# Reshaping a minibinder against a DUF86 domain-containing protein

The target was a DUF86 domain-containing protein.

Target sequence: MRREHGGAESRARCDDPAGSRSAVNPDDRVDRWLGDLRDTLARAADLADRGRDAFDVDPALPLAFEALSNRIGDLSKRLVHADEARFSHLVWRQAARNRDFVVHHYDRVDRDLLWRTVITAFPELAARVQAEIGSGGHV

Starting minibinder: SEDEKYVERAIEELETGSFFAVLEYSNDLVDNPELAKKVMKRLKKSKVDNSQYLYKMLKMIEEMR

Computed backbone of the complex, before any changes:
Amino acid sequence: MRREHGGAESRARCDDPAGSRSAVNPDDRVDRWLGDLRDTLARAADLADRGRDAFDVDPALPLAFEALSNRIGDLSKRLVHADEARFSHLVWRQAARNRDFVVHHYDRVDRDLLWRTVITAFPELAARVQAEIGSGGHV
Amino acid sequence: SEDEKYVERAIEELETGSFFAVLEYSNDLVDNPELAKKVMKRLKKSKVDNSQYLYKMLKMIEEMR
Repeated sequence: MRREHGGAESRARCDDPAGSRSAVNPDDRVDRWLGDLRDTLARAADLADRGRDAFDVDPALPLAFEALSNRIGDLSKRLVHADEARFSHLVWRQAARNRDFVVHHYDRVDRDLLWRTVITAFPELAARVQAEIGSGGHV
Repeated sequence: SEDEKYVERAIEELETGSFFAVLEYSNDLVDNPELAKKVMKRLKKSKVDNSQYLYKMLKMIEEMR
């Protein structure tokens, strides 16, 4: 006399919060960092929408963009280190090698360089981040 | 030479990369005027926006000195 046992399939969920596993697989971290990078780039775009004139007169904007640039570089570095094959396009490595903007001795040149980075490089990187989120990350 | 290899890499990355390349190479070259002059010779011939921006920036820095 053999009968079904339906009890097991009613509870077979690996990701169930009640049965939690603390280990985060590499894809979950990459997905989080891609989301963080997308959100950071979106914030920079929102601030940049105020235009160059606002950037030139509001001293908070250069400081905000410097902080955002540093965070973008750090997140890009984490992505490259987590999966060098996936994030092998030159733009990822250049973003990951992003350095502090402190360096230049000529104040107007440093501000124009920062502004151009925000309006050209950040949108290009944002498009690649969005493609990675949408595609599931094969290269 | 080491300088020639640097210049070749810089031009390739500026022509094929993002504006992040402009940021990286500007940081390297602002305080290295002899290497900057060598890179500028090649930048002047390059038609891509990254190269033209870096050329103009380095030339402006040179004129401010």

All structures and binding effects described here were predicted, and none were measured.

## The binder's second and fourth helices

The first candidate changed leucine 23 to arginine, tyrosine 53 to phenylalanine and methionine 60 to glutamate. It was predicted to improve binding greatly and became the parent sequence, the basis for further edits. Leu23 had rested against the target's Phe101 and Leu113, whereas the longer, charged Arg23 formed a salt bridge with Glu66 and hydrogen bonds to Ser69 and Asn98. Phe53, lacking a hydroxyl, gave up hydrogen bonds to target Asp112 and Leu113, while position 60 still only grazed Val109. Arginine's polar contacts seemed the likeliest benefit, although the edits were not tested separately.

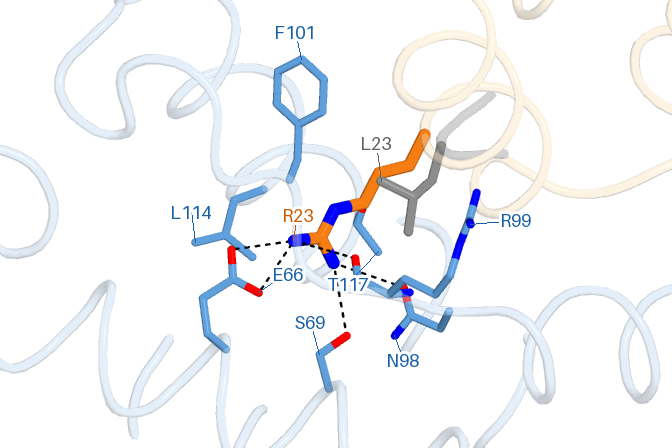
Leucine 23 to arginine, with the old side chain in gray, the new one in orange and target residues, including Glu66, Ser69 and Asn98, in blue. Only one of the repeated predictions is pictured each time, with dashes for its possible hydrogen bonds; the discussion ignores those that don't recur across predictions.

Changing alanine 21 to threonine and isoleucine 61 to phenylalanine was predicted to impair binding severely, so neither edit was kept. Thr21 gained a hydrogen bond to target Gln94, and Phe61 reached Tyr106 as well as Val109. The binder's Ser26 lost its packing on target Leu113, but the contacts did not explain so large a drop.

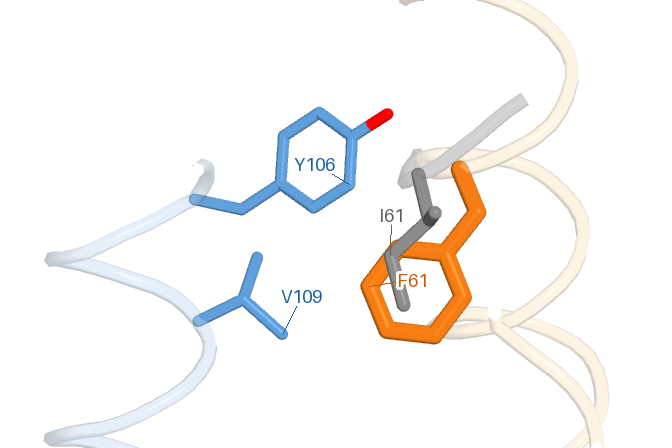
Isoleucine 61 to phenylalanine, beside target Tyr106 and Val109.

Next came serine 18 to lysine with alanine 21 to asparagine. Predicted binding was strongly impaired, and the parent sequence stayed. Ser18 had hydrogen-bonded to the target's Gln94, a close arrangement that a long lysine might disrupt. The candidate could not be placed reliably on the target, leaving its new contacts unknown.

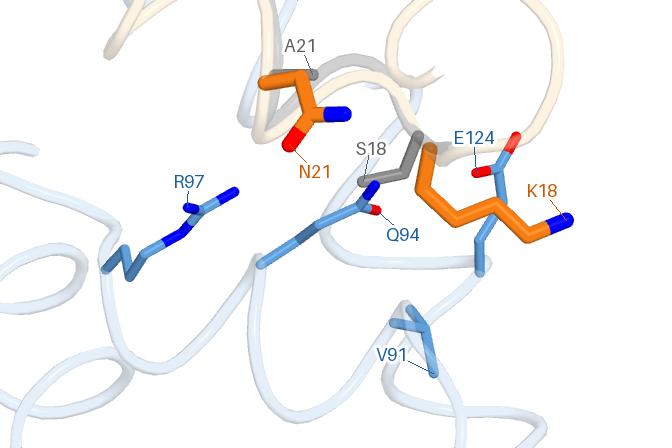
Serine 18 to lysine and alanine 21 to asparagine, with target Val91, Gln94, Arg97 and Glu124.

A candidate combining glutamate 13 to glutamine, phenylalanine 19 to tyrosine and isoleucine 61 to tyrosine was predicted to impair binding sharply and was set aside. Glu13 had packed on target Leu90, hydrogen-bonded to Gln94 and formed a salt bridge with Arg93; neutral Gln13 offered only a hydrogen bond to Arg97. Tyr19 traded target Leu113 for Thr120, and Tyr61 added contacts with Tyr106 and Asp110. The losses at position 13 may have outweighed these additions.

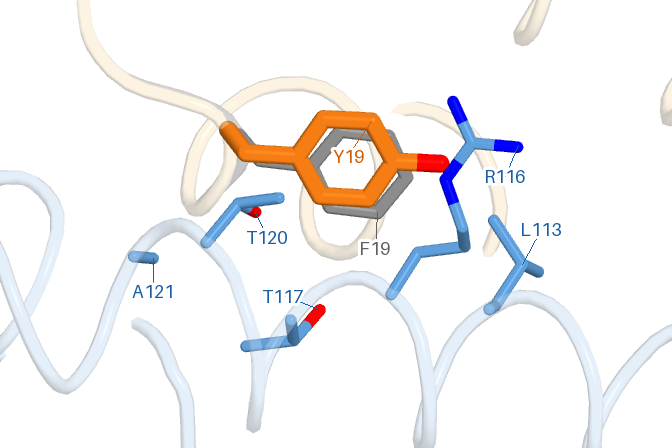
Phenylalanine 19 to tyrosine, near target Leu113, Arg116, Thr117 and Thr120.

Editing asparagine 27 to methionine and methionine 64 to lysine impaired predicted binding, and the pair was dropped. Met27 lay against the target's Phe101 just as Asn27 had, while position 64 still brushed Asp107 but no longer Val109. These small differences offered no clear cause.

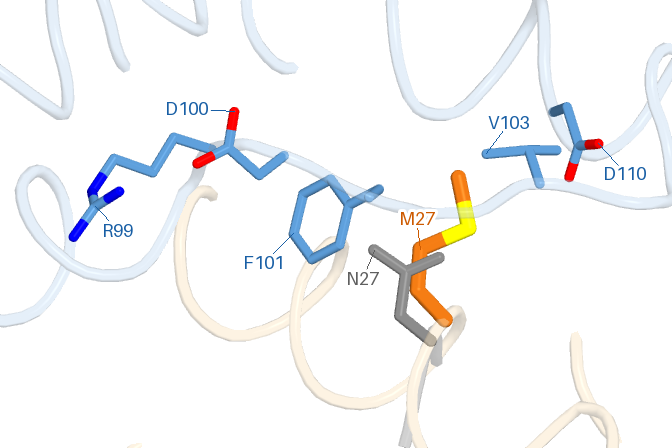
Asparagine 27 to methionine, with target Arg99, Asp100, Phe101 and Val103.

## Around the target's Arg116

Phenylalanine 19 to aspartate, valine 22 to leucine and asparagine 50 to alanine were tried together. The combination was predicted to improve binding and became the parent sequence. Phe19 had covered the target's Leu113, Arg116 and Thr117; Asp19 instead formed a salt bridge with Arg116 and a hydrogen bond to Thr120. Leu22 also packed against Arg116, and Ala50 lightly touched it. Arginine has a charged tip on a hydrocarbon stalk, so an acid and a leucine plausibly suited different parts of it. Meanwhile, the binder's Arg23 exchanged its hydrogen bonds to target Ser69 and Asn98 for packing on Leu113 and Leu114.

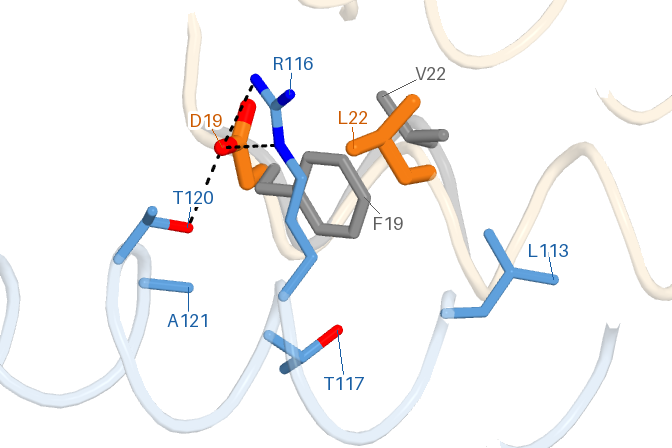
Phenylalanine 19 to aspartate and valine 22 to leucine, beside target Leu113, Arg116 and Thr120.

The following candidate, aspartate 19 to valine with methionine 57 to isoleucine, was predicted to impair binding and was not kept. Val19 packed against the target's Arg116, Thr117, Thr120 and Ala121 but could supply neither the salt bridge nor the hydrogen bond of Asp19. Ile57 retained methionine's partners, target Val109 and Leu113. Broader packing apparently did not make up for the polar contacts, though backbone hydrogen bonds to target Gln94 were also lost.

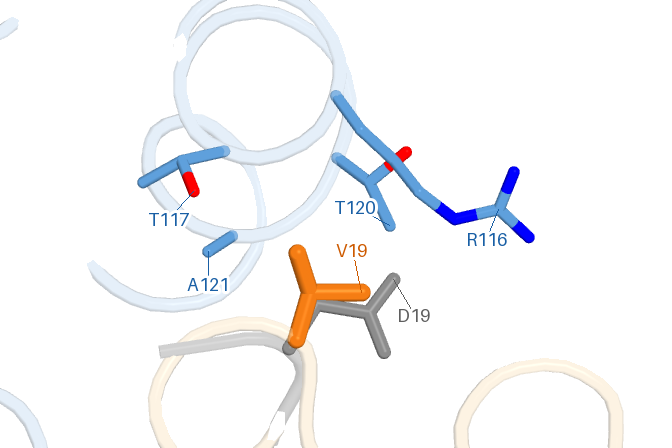
Aspartate 19 to valine, among target Arg116, Thr117, Thr120 and Ala121.

With leucine 22 to glutamate and glutamate 60 to glutamine, predicted binding was greatly impaired, leaving the parent sequence in place. Glu22 added a salt bridge to target Arg116, but the binder's Asp49 lost its own, suggesting that the acids competed for the same partner. Gln60 packed on target Val109 and gave up Glu60's salt bridge with Arg108.

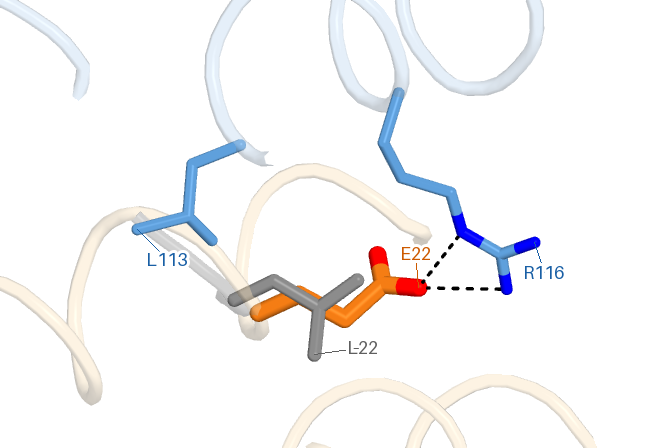
Leucine 22 to glutamate, next to target Leu113 and Arg116.

Leucine 22 to glutamate was then combined with threonine 16 to leucine and serine 26 to lysine. This candidate was predicted to impair binding and was discarded. Once more, Glu22 paired with target Arg116 while the binder's Asp49 let go. Lys26 gained a salt bridge with target Asp110, Leu16 only skimmed His89 and Leu90, and the binder's Glu60 came close to the like charge of target Asp112. New salt bridges did not guarantee a net gain.

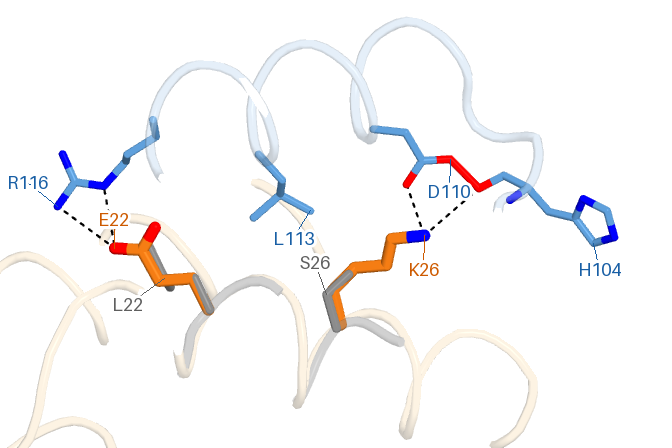
Leucine 22 to glutamate and serine 26 to lysine, with target Asp110, Leu113 and Arg116.

Changing phenylalanine 53 to leucine and isoleucine 61 to leucine impaired modelled binding, so both edits were left behind. The smaller Leu53 still reached target Arg116 but lost Asp112, and position 61 shifted from target Val109 to Tyr106. Backbone hydrogen bonds to target Gln94 disappeared too. Since both positions remained hydrophobic, side-chain shape probably mattered.

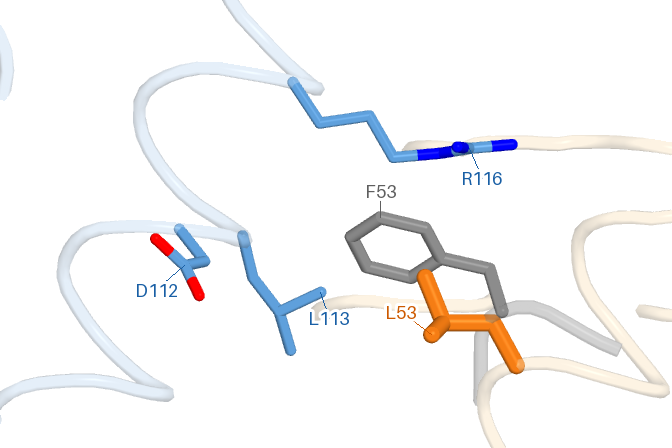
Phenylalanine 53 to leucine, facing target Asp112, Leu113 and Arg116.

## The periphery and the target's Leu90

Tyrosine 25 to alanine, together with asparagine 32 to arginine, was predicted to improve binding, and this candidate became the parent sequence. Neither position made a lasting contact with the target before or after. Elsewhere, the binder's Glu60 gained packing on target Val109 while approaching Asp112, and the binder's Arg23 lost packing on Thr117. These shifts did not explain the gain, which may have come indirectly through the binder's fold or overall charge.

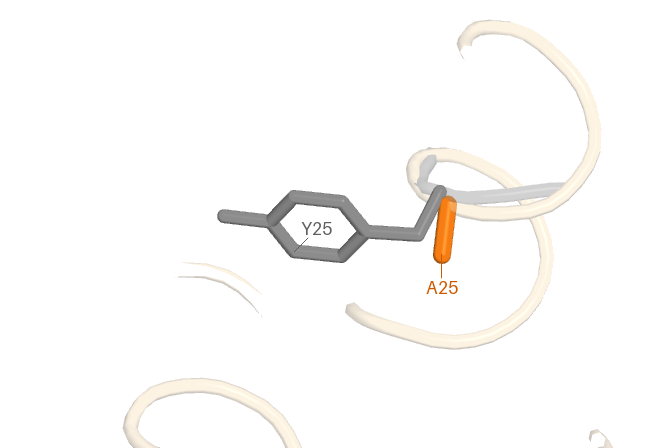
Tyrosine 25 to alanine, with no target residue near enough to be drawn.

The next edits were glutamate 13 to glutamine and threonine 16 to proline. They were predicted to impair binding heavily and were not retained. Gln13 lost the salt bridge that Glu13 made with target Arg97 in this parent sequence, and it merely grazed its former partners Leu90 and Gln94. Pro16 had no stable target contact, but proline lacks a backbone NH and may have distorted the first helix. Consistent with that, the binder's nearby Ser18 lost its packing on target Val91 and its backbone hydrogen bond to Gln94.

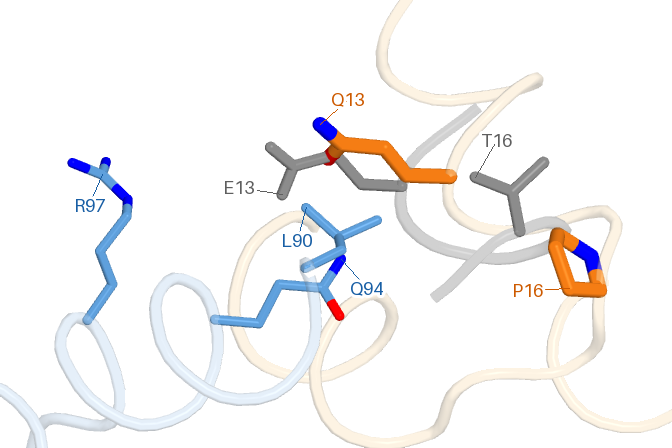
Glutamate 13 to glutamine and threonine 16 to proline, near target Leu90, Gln94 and Arg97.

## The center of the interface

Another candidate carried glutamate 13 to glutamine, arginine 23 to leucine and valine 30 to isoleucine. A large impairment of binding was predicted, and the parent sequence stood. Leu23 packed on the target's Asn98, Phe101, Leu113 and Thr117 but could not replace arginine's salt bridge with Glu66. Gln13 again made only faint contact, while Ile30 met target Tyr106 as valine had. Either lost charge could have been responsible.

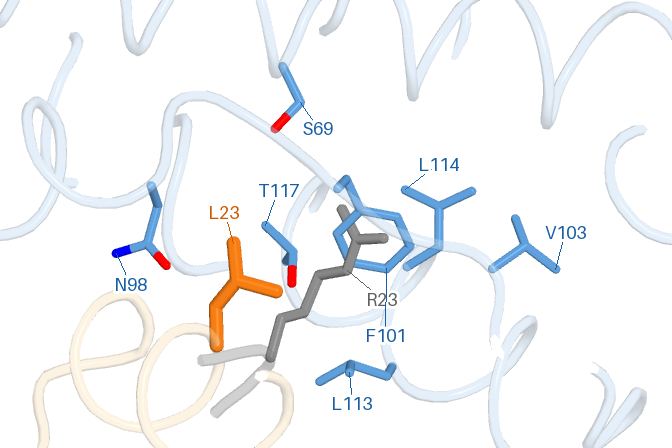
Arginine 23 to leucine, surrounded by target Asn98, Phe101, Leu113 and Thr117.

Pairing arginine 23 to isoleucine with glutamate 60 to leucine strongly impaired predicted binding, and neither edit was adopted. The short, branched Ile23 packed only on target Thr117, losing Glu66, Phe101, Leu113 and Leu114. Leu60 stayed against target Val109 and removed the like-charge encounter with Asp112, but sacrificed the salt bridge with Arg108. Hydrophobic side chains appeared to be poor substitutes where the target offered an opposite charge.

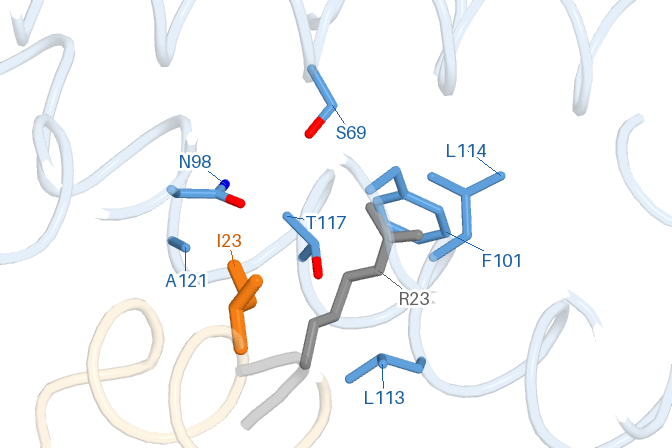
Arginine 23 to isoleucine, with target Phe101, Leu113, Leu114 and Thr117.

Aspartate 19 to phenylalanine, methionine 57 to isoleucine and glutamate 60 to methionine came next. Together they were predicted to impair binding severely and were rejected. No dependable binding position emerged, so the new contacts could not be read. The edits had removed the acids paired with the target's Arg116 and Arg108, which may have helped to orient the binder.

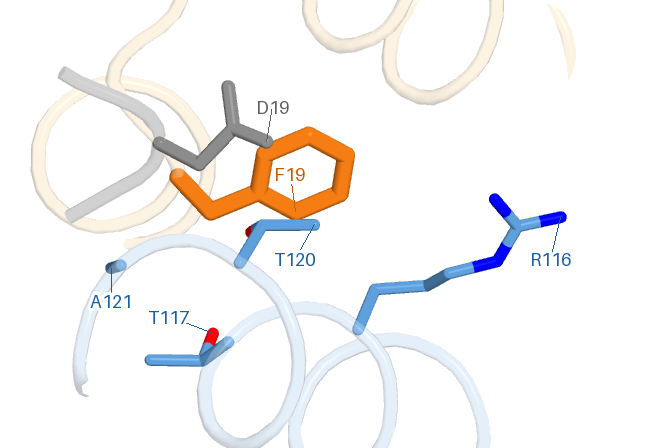
Aspartate 19 to phenylalanine, shown with target Arg116, Thr117, Thr120 and Ala121.

## Around the target's Gln94

Changing glycine 17 to asparagine, serine 18 to lysine and alanine 50 to aspartate greatly impaired computed binding, so the parent sequence was retained. As with the earlier Lys18 candidate, the binder's placement was uncertain. Gly17 and Ser18 had sat close to the target's Val91 and Gln94, where larger side chains may not have fitted. Ala50 had only brushed target Arg116.

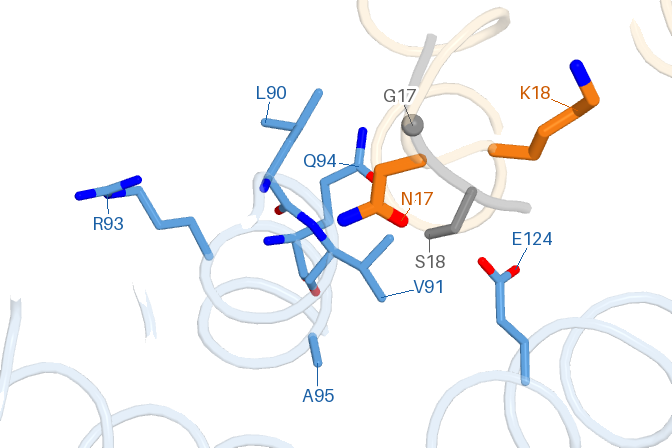
Serine 18 to lysine and glycine 17 to asparagine, overlaid on the parent sequence's pose beside target Leu90, Val91, Gln94 and Glu124.

A candidate with serine 18 to valine, alanine 50 to glutamate and methionine 57 to phenylalanine was predicted to impair binding sharply and was dropped. Val18 packed on target Leu90 and Gln94 but lost serine's hydrogen bonds to the latter. Glu50 gained a salt bridge with target Arg116. The bulky Phe57 reached target Phe101 while the binder's Arg23 lost contact with it, so crowding may have added to the cost of losing serine.

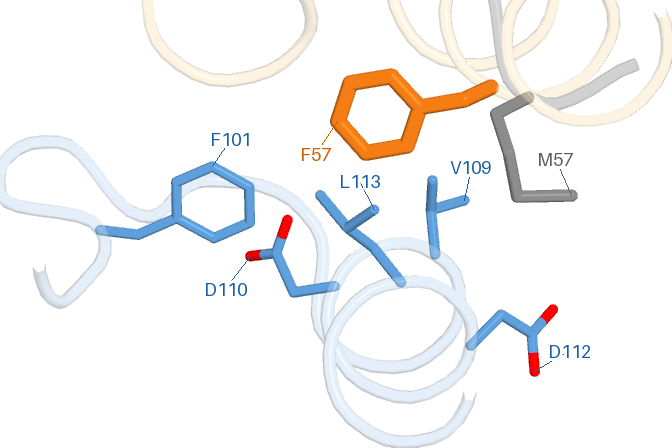
Methionine 57 to phenylalanine, among target Phe101, Val109, Asp112 and Leu113.

Glutamate 13 to glutamine was also tried with glutamate 24 to aspartate and serine 51 to alanine. Predicted binding was heavily impaired, and the edits were not carried forward. Gln13 kept only a light touch on target Gln94. The shorter Asp24 preserved the salt bridge with target Arg97 but no longer reached Phe101, and position 51 still had no steady contact. Removing a charge and trimming a side chain looked conservative, yet both cost contacts.

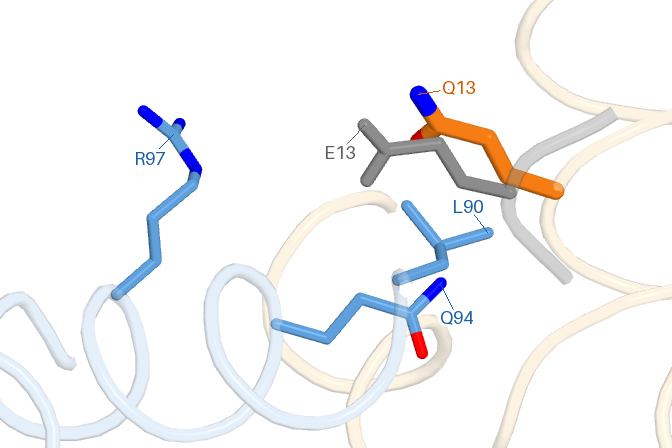
Glutamate 13 to glutamine, beside target Leu90, Gln94 and Arg97.

## What this target wants from a binder

The best design carried leucine 23 to arginine, tyrosine 53 to phenylalanine and methionine 60 to glutamate; then phenylalanine 19 to aspartate, valine 22 to leucine and asparagine 50 to alanine; and lastly tyrosine 25 to alanine and asparagine 32 to arginine. Together, these were predicted to improve binding greatly over the start, with a confidently modelled interface.

Final sequence: SEDEKYVERAIEELETGSDFALREASNDLVDRPELAKKVMKRLKKSKVDASQFLYKMLKEIEEMR

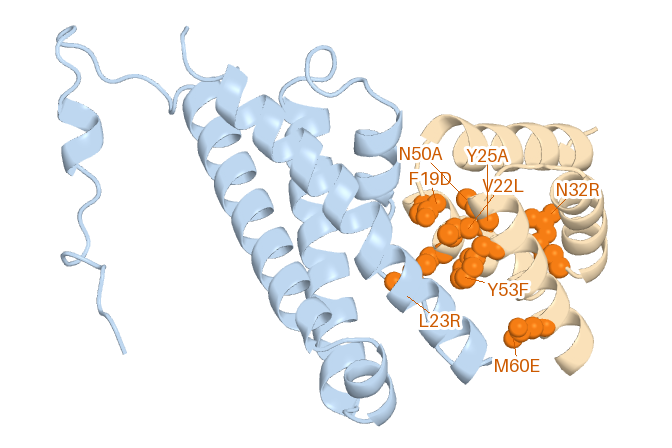
The final complex, with the target in pale blue, the binder in pale orange and side chains that differ from the start as orange spheres.

The predictions favored hydrophobic packing supported by matched charges, although every candidate combined edits, so individual preferences remained inferences. The binder's Phe20, never edited, nestled among target residues including Val91, Ala95, Phe122 and Leu125. On the binder's fourth helix, aromatic Phe53, flexible Met57 and branched Ile61 covered the target surface around Val109 and Leu113.

Among the charges, the predictions favored a long, positive side chain at binder position 23 to reach target Glu66. They favored acids at binder positions 13 and 24 facing Arg97, at 19 and 49 facing Arg116, and at 60 facing Arg108. A small, hydrogen-bonding serine at binder position 18 suited target Gln94, and a leucine at 22 suited the flank of Arg116.

The predictions disfavored candidates that neutralized binder positions 13, 23 or 60, returned Asp19 to a hydrophobic residue, enlarged Ser18, or crowded another acid around the target's Arg116.